The target is a LysR substrate-binding domain-containing protein from Herpetosiphon, and the sequence used here may be a single domain of it. Its binding site combines a β-strand, the face of a neighbouring helix and the loop that follows the strand.

Target sequence: MNYYFFDQLGRWLAQHGYEYSCPIQRNPQAADVHVCWVEALPLIGKVTSDLAFWDFDRLAVPLEQQAYVLEQANLAQLNVVEANFPRKRWLRLHIPNAMTIAVSARPFSAECMKLVQLPFSTPSNGYYRSLVLLNPRSYSSIQQVVWPGWRLPSKPAIKFIKTMLKSFD

Starting 81-residue minibinder: SDEETLEEMRRIVERVRRALERAGDDLTLNVFEKTLDKDGDILRARITMFNAKTGEEEEFTLTGSTEIIFELKRELKKIFE

A model of the two together, with the target as the first chain:
């Protein structure tokens, strides 16, 4: 449904040499685009940014179910991240951050907006999770992004999205 | 050539369509893309098709222009709608 946004995302990822995967399935068990990279941050150490972009218009997510679907997508993503970084996370040398980006040209529900802005509900022993809402269709709202509450480990992922959106035509 | 790549793309799409008819919601694809050139104009796509109920797995590889690889993804997404 958001073919142009995801085509532009793919072009940007390819042009900047990112490796990414594009799971395709009927059930919303995997994101439309998944990208992961490692960055070193001052005072924190290494942060793994694990970003999953979900096309909520492809999934035909009803307004009243957006918050539930978004939370389930983020939990599923966190479980995969935990499997990849089990014990070393609490040594504070490598901090995983699981960010779920919901993409929809339709309005997001108030419940969904509240969910995104809630503090990190319960840290899973050094895992960070965050949620982003992105409407690609408005002429101004490629920049209508609802950002999570500030978290230092989320900074590389937020910068990535801001840089990417700035380059879109 | 682009014509050969487009024909291979169509064969992949048709094979996936037939697999989806058999497996329904148990079928999962993963398209892993790797850039082969500095400008991002040539991609290698590795498509893994997995049936969660039977454990059957198939893999396809397509190398081509970014436009053709993105068309492949669009066609695959349409099948799963």
């Amino acid at each position: 449904m958001n073919y142009y946004f995801f085509d532009q995302l793919g072009r940007w990822l390819a042009q900047h040499g990112y490796e990414y995967s594009c799971p395709i399935q009927r059930n919303p068990q995997a994101a439309d685009v998944h990208v992961c990279w490692v960055e070193a941050l001052p005072l924190i150490g290494k942060v793994t940014s694990d970003l999953a972009f979900w096309d909520f218009d492809r999934l035909a997510v009803p307004l009243e179910q957006q918050a539930y679907v978004l939370e389930q997508a983020n939990l599923a993503q966190l479980n995969v991240v935990e499997a990849n970084f089990p014990r070393k996370r609490w040594l504070r040398l490598h901090i995983p951050n699981a960010m779920t980006i919901a993409v929809s040209a339709r309005p997001f529900s108030a419940e969904c907006m509240k969910l995104v802005q809630l503090p990190f509900s319960t840290p899973s022993n050094g895992y960070y999770r965050s949620l982003v809402l992105l409407n690609p269709r408005s002429y101004s709202s490629i920049q209508q992004v609802v950002w999570p509450g500030w978290r230092l480990p989320s900074k590389p992922a937020i910068k990535f999205i801001k840089t990417m959106l700035k380059s879109f035509d | 050539s682009d014509e050969e790549t487009l024909e291979e793309m169509r064969r992949i799409v048709e094979r996936v369509r037939r697999a989806l008819e058999r497996a329904g919601d148990d079928l999962t694809l993963n398209v892993f893309e790797k850039t082969l050139d500095k400008d991002g104009d040539i991609l290698r796509a590795r498509i893994t098709m997995f049936n969660a109920k039977t454990g059957e797995e198939e893999e396809f590889t397509l190398t081509g222009s970014t436009e053709i690889i993105f068309e492949l993804k669009r066609e695959l997404k349409k099948i799963f709608e």

The binder's first strand pairs with the target strand, with backbone hydrogen bonds joining binder Leu29, Val31 and Glu33 to target Ile24, Cys22 and Tyr20. The binder's second helix lies against the target's helix and strand. All structures and effects on binding come from computation, not measurement. Each design is compared with the baseline, the best design up to that point.

What follows from p.Arg74Gln in the binder's second helix? The change is predicted to be strongly deleterious, and the starting design remains the baseline. Arg74 forms a salt bridge with target Asp7, which neutral glutamine cannot reproduce. The lost charge may matter, but the variant has no reliable modelled placement to confirm this.

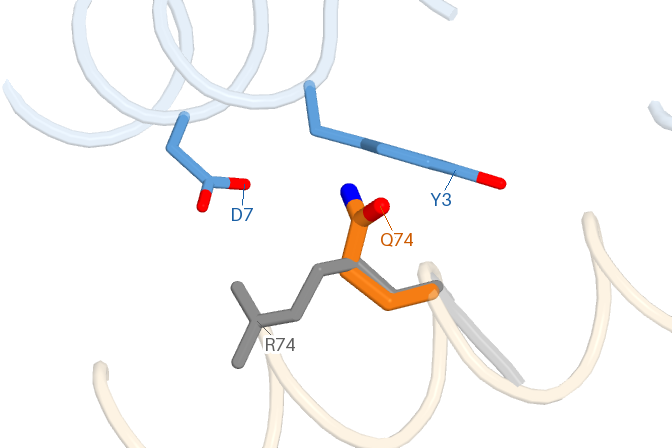
The p.Arg74Gln variant is laid onto the earlier pose, with the old side chain gray, the new one orange and target Tyr3 and Asp7 blue. In every panel, a dashed line is a polar contact in that particular model; the text follows the consensus of the predictions, so the two can differ.

How does p.Thr35Ser, in the binder's first strand, fare? It is superior by the score and becomes the baseline. Threonine hydrogen-bonds to the backbone of target Ala14, whereas serine packs against that residue, and binder Phe32 loses its packing on target Glu19 and Tyr20. Removing a methyl group may let position 35 sit more comfortably against the target helix.

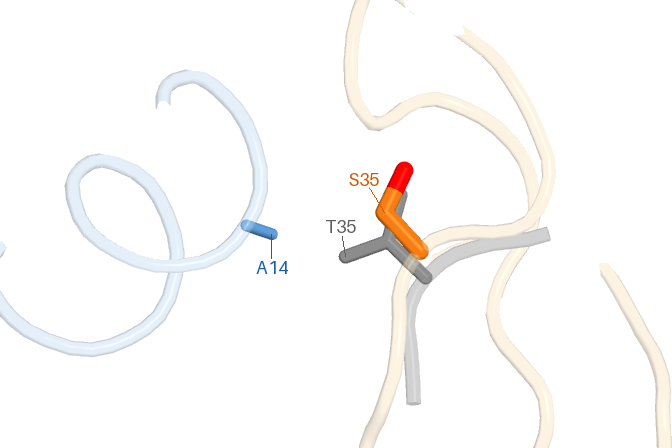
The p.Thr35Ser change is shown beside target Ala14.

What is the effect of p.Phe32Arg + p.Thr66Ile + p.Glu81Pro? This design is expected to enhance affinity greatly, and all three changes are carried forward. On the binder strand, Phe32 rested on target Ser21, while Arg32 lies against target Glu19 and forms a salt bridge with it. In the second helix, Ile66 packs against target Arg11, which threonine only grazed. Terminal residue 81 makes little contact in either form.

The new charge pair and packing are plausible contributors, though neither is isolated. The gain comes despite the loss of binder Leu20's contact with target Arg26 and of binder Arg74's salt bridge to target Asp7, so that bridge alone may not explain the glutamine result.

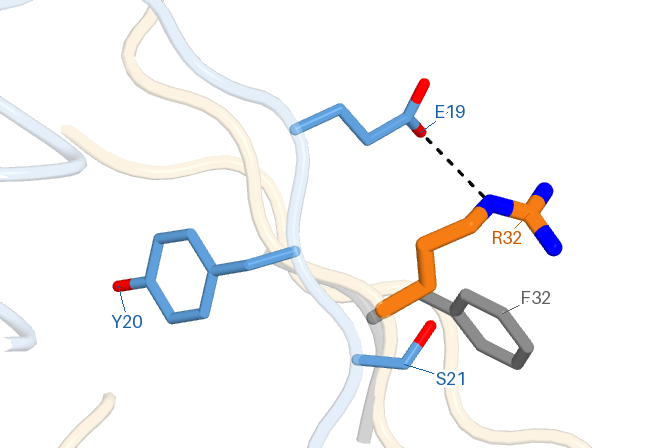
The p.Phe32Arg change appears with target Glu19, Tyr20 and Ser21.

Does p.Ser35Ala alter the picture? It is predicted to be neutral, so the baseline keeps serine. In this baseline, Ser35 both packs against target Ala14 and hydrogen-bonds to its backbone, and alanine retains only the packing. Small size therefore seems to count for more here than the hydroxyl group.

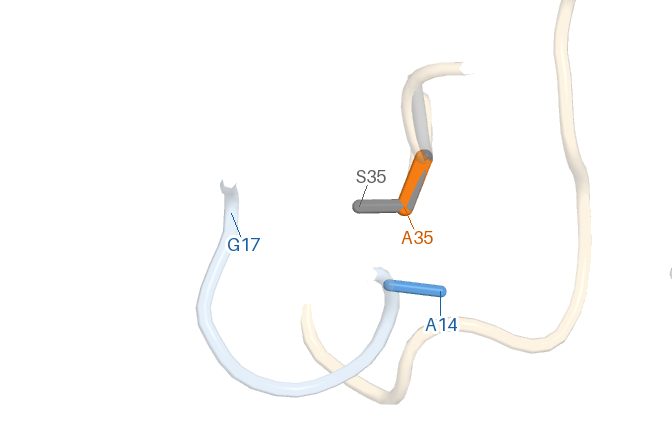
The p.Ser35Ala change is drawn with target Ala14 and Gly17.

Where does p.Arg32Ala + p.Phe80Trp stand? It is far inferior by the score and is dropped. Alanine cannot keep the salt bridge to target Glu19, and tryptophan puts a larger ring where Phe80, at the end of the second helix, fits against target Ile24, Gln25 and Arg26. Either change could be responsible, and no dependable model of the complex emerges.

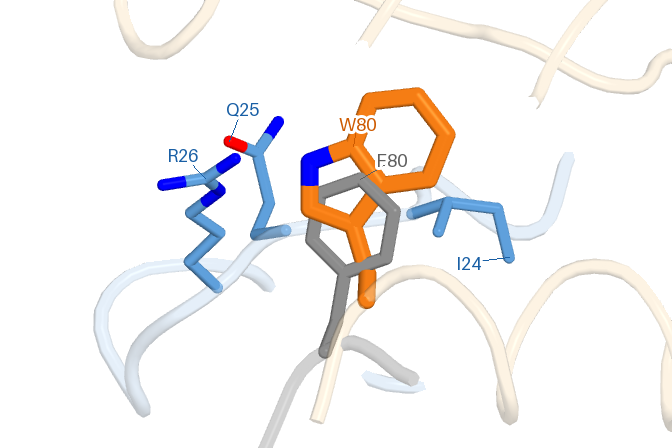
The p.Phe80Trp change is shown with target Ile24, Gln25 and Arg26.

What happens with p.Asn30Phe + p.Asp39His? The pair is expected to reduce affinity sharply, leaving the baseline in place. On the binder strand, Asn30 only brushes the target, whereas Phe30 packs against target Pro23 and Ala30. Binder loop residue 39 scarcely reaches target Gln15 before or after. Some packing is gained elsewhere, but binder Asp25 loses its salt bridge to target Arg26, and binder Arg32 and Lys73 lose packing on target Glu19 and Cys22. The added contacts may come at the cost of shifting the interface.

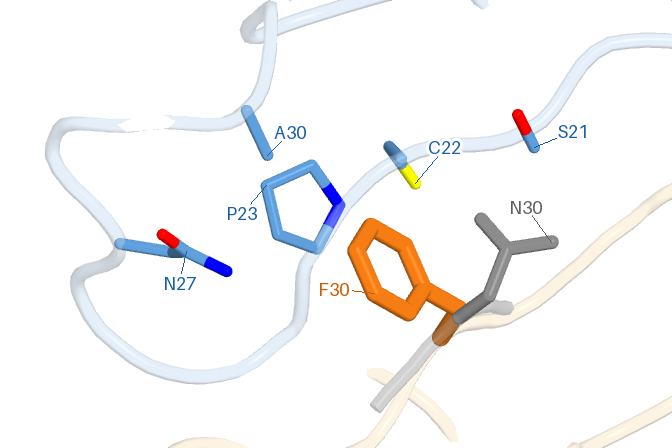
The p.Asn30Phe change appears among target Ser21, Cys22, Pro23, Asn27 and Ala30.

How does p.Glu33Asp + p.Ser35Thr + p.Asp39Thr compare? It is predicted to be strongly deleterious and is not kept. Asp33 preserves glutamate's hydrogen bonds and packing with target Tyr20, and residue 39 stays at the fringe of target Gln15. Thr35 keeps the hydrogen bond to target Ala14 but loses serine's packing. That agrees with the earlier preference for serine, although such modest contact differences do not explain so large a drop.

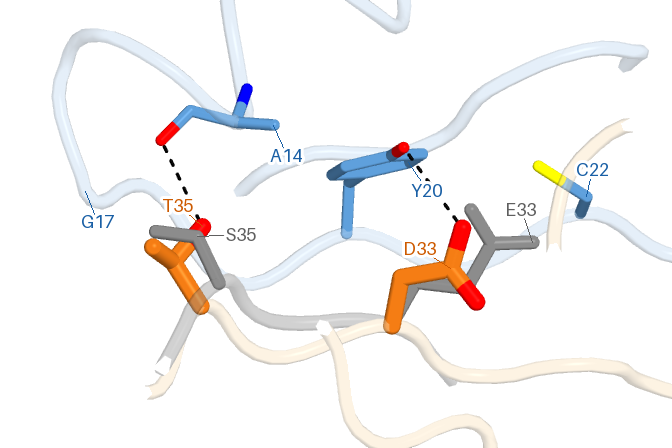
The p.Glu33Asp + p.Ser35Thr changes are drawn with target Ala14, Gly17, Tyr20 and Cys22.

What does p.Phe70Tyr do in the second helix? By the score, it is far inferior, and phenylalanine stays. Phe70 lies across Asp7, Gly10 and Arg11 of the target helix, where glycine's lack of a side chain leaves room for a ring. Tyr70 keeps only the Asp7 contact. Binder Leu29 and Val31 gain contacts, but the salt bridges to target Arg26 and Glu19 disappear. The added hydroxyl probably fits this surface poorly and displaces the binder.

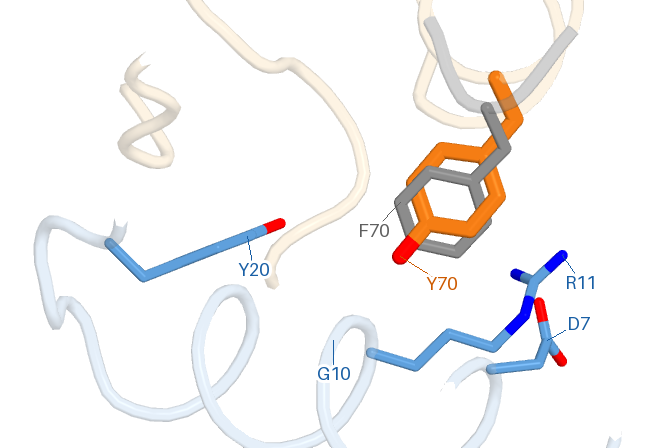
The p.Phe70Tyr change is shown with target Asp7, Gly10, Arg11 and Tyr20.

What comes of p.Ser35Tyr + p.Lys73Glu? A large reduction in affinity is expected, so neither change is adopted. Tyrosine brings a bulky ring to where serine nestles against target Ala14, and glutamate reverses the charge of a second-helix residue that leans on target Cys22. Crowding at position 35 would fit the other variants there, but the changes are not separated and the binder cannot be placed with confidence.

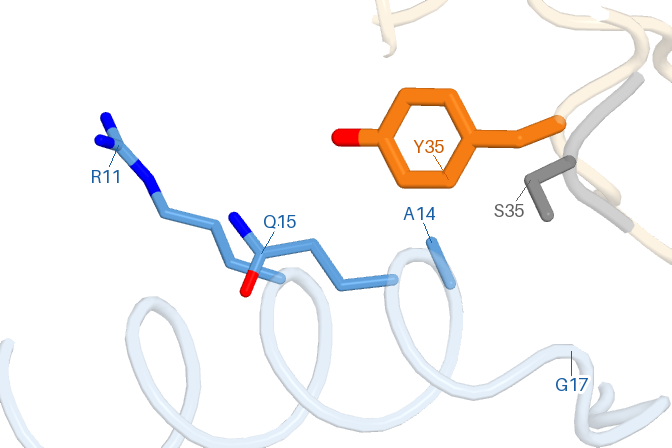
The p.Ser35Tyr change appears with target Arg11, Ala14, Gln15 and Gly17.

How does the binder's first strand respond to p.Leu29Phe? The change is predicted to be highly deleterious, and the baseline stands. Leu29 pairs with target Ile24 through its backbone and also packs against it. The variant yields no trustworthy bound structure, but a rigid aromatic ring may be too large for this spot.

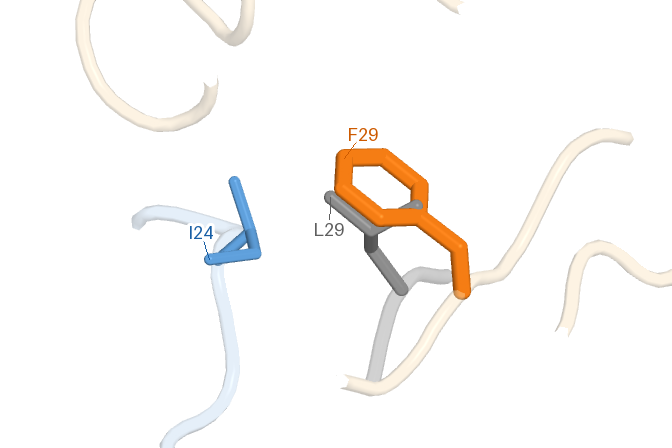
The p.Leu29Phe change is drawn beside target Ile24.

What about p.Leu43Phe + p.Phe80Tyr? This design is far inferior by the score and is set aside. Leu43, in the binder's second strand, only skims target Ala14 and Tyr20, while Phe80 packs along target Ile24, Gln25 and Arg26. Extra bulk at the former or a polar hydroxyl at the latter could disturb the fit, though the bound arrangement is too uncertain to say which.

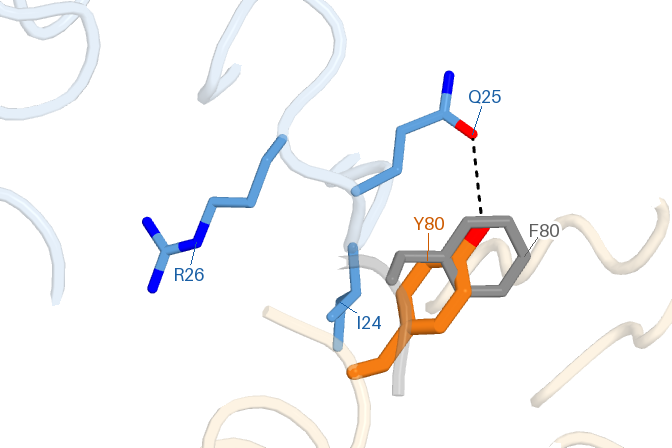
The p.Phe80Tyr change is shown with target Ile24, Gln25 and Arg26.

How does p.Asp25Gln, in a binder loop, turn out? It is expected to reduce affinity greatly, so aspartate is retained. Binder Asp25 forms a salt bridge with target Arg26, and glutamine is both longer and uncharged. Losing that attraction is a reasonable explanation, although the variant's own contacts cannot be reliably modelled.

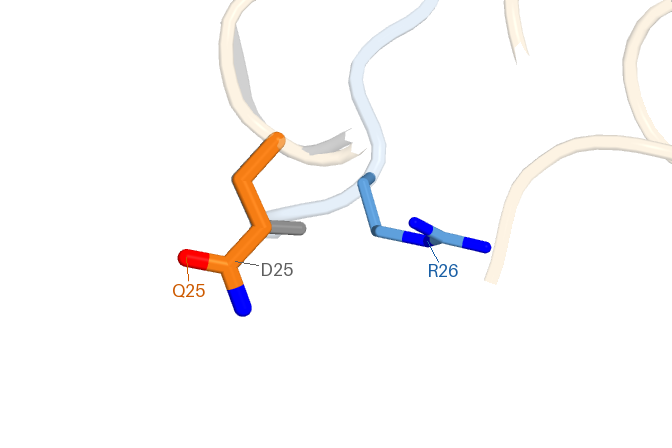
The p.Asp25Gln variant is laid onto the earlier pose beside target Arg26.

What results from p.Asn30Asp + p.Phe70Tyr? The combination is predicted to be strongly deleterious and is discarded. Aspartate adds a charge where binder Asn30 lightly touches target Ser21, Cys22 and Pro23, and tyrosine again replaces the ring lying on the target helix. No convincing complex is obtained. Since p.Phe70Tyr does badly alone, this design says little about Asp30.

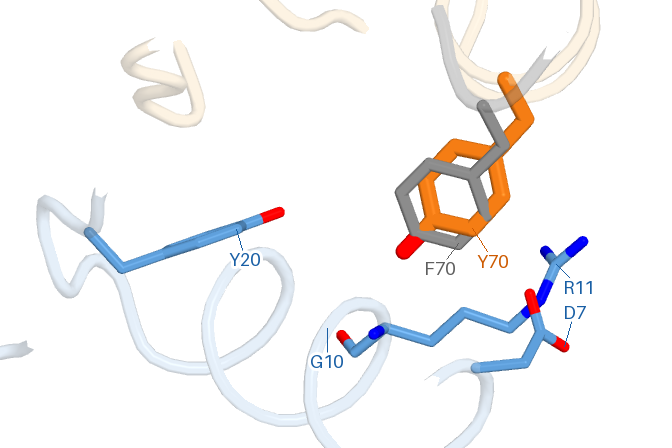
The p.Phe70Tyr change of this pair appears with target Asp7, Gly10, Arg11 and Tyr20.

Where does p.Leu29Ile + p.Glu67Asp rank? It is predicted to be about neutral, and the baseline is unchanged. Ile29 keeps the backbone pairing and packing with target Ile24, and Asp67, in the second helix, keeps glutamate's salt bridge to target Arg11. Both positions appear to tolerate a new shape when the chemistry is conserved.

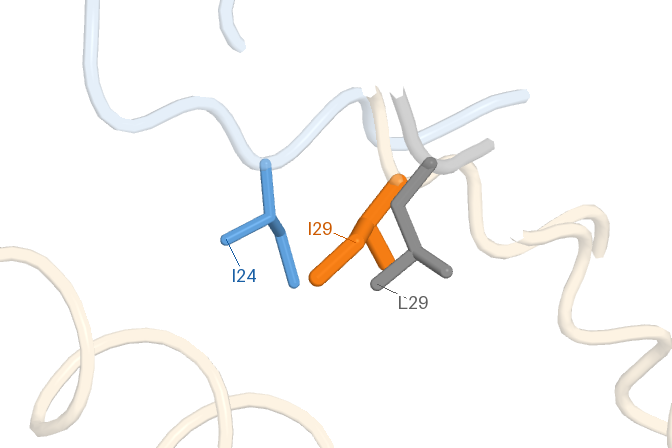
The p.Leu29Ile change is drawn beside target Ile24.

What is the effect of p.Glu33Met + p.Pro81Glu? The design is predicted to be beneficial and becomes the baseline. Met33 gives up a side-chain hydrogen bond to target Tyr20 but keeps the backbone pairing and packing, and its flexible nonpolar chain may suit the aromatic ring. The restored Glu81 makes only glancing contact with target Met1, Tyr3 and Arg26, where proline grazed just Arg26.

Elsewhere, binder Leu20 regains its packing on target Arg26, and binder Lys77 forms a salt bridge with target Asp32. Binder Asp25 trades its bridge to Arg26 for packing on target Asn27, so that bridge seems dispensable in this setting. Neither change can be credited alone.

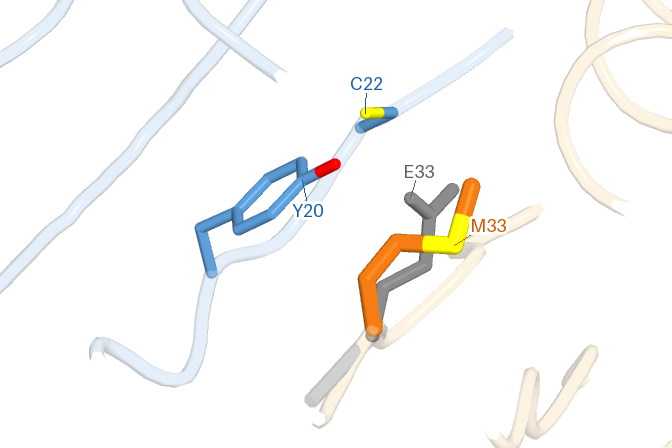
The p.Glu33Met change is shown with target Tyr20 and Cys22.

This design is the best overall and is far superior to the start by the score. It differs from the start by p.Phe32Arg + p.Glu33Met + p.Thr35Ser + p.Thr66Ile.

Its sequence: SDEETLEEMRRIVERVRRALERAGDDLTLNVRMKSLDKDGDILRARITMFNAKTGEEEEFTLTGSIEIIFELKRELKKIFE

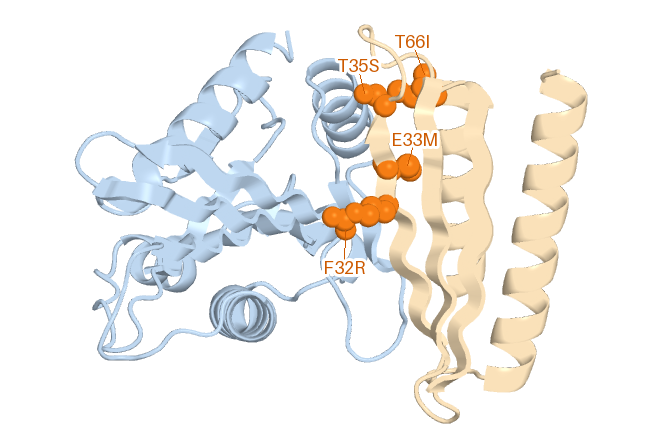
The whole final complex is shown with the target pale blue, the binder pale orange and the side chains that differ from the start as orange spheres.

Against this target, the predictions favor a binder strand whose positions 29, 31 and 33 pair with the backbone of target Ile24, Cys22 and Tyr20. Along it, they favor leucine or isoleucine at 29 and a small serine or alanine at 35, next to target Ala14. Arginine at 32, facing target Glu19, and methionine at 33 also belong to the best design, though both arrive alongside other changes.

On the binder's second helix, the favored pattern is phenylalanine at 70 over target Gly10, with an acidic residue at 67 and probably isoleucine at 66 against target Arg11. Arginine is preferred to glutamine at 74, and the best design keeps Lys73, Lys77 and Phe80 against the target strand and loop. In the binder loop near target Arg26, aspartate is preferred to glutamine at 25.

The clearest things to avoid are phenylalanine at 29, tyrosine at 70 and glutamine in place of the charges at 25 or 74. New or enlarged aromatic side chains at binder positions 30, 35, 43 and 80 are also suspect, as is charge reversal at 73, although that evidence comes only from combined changes.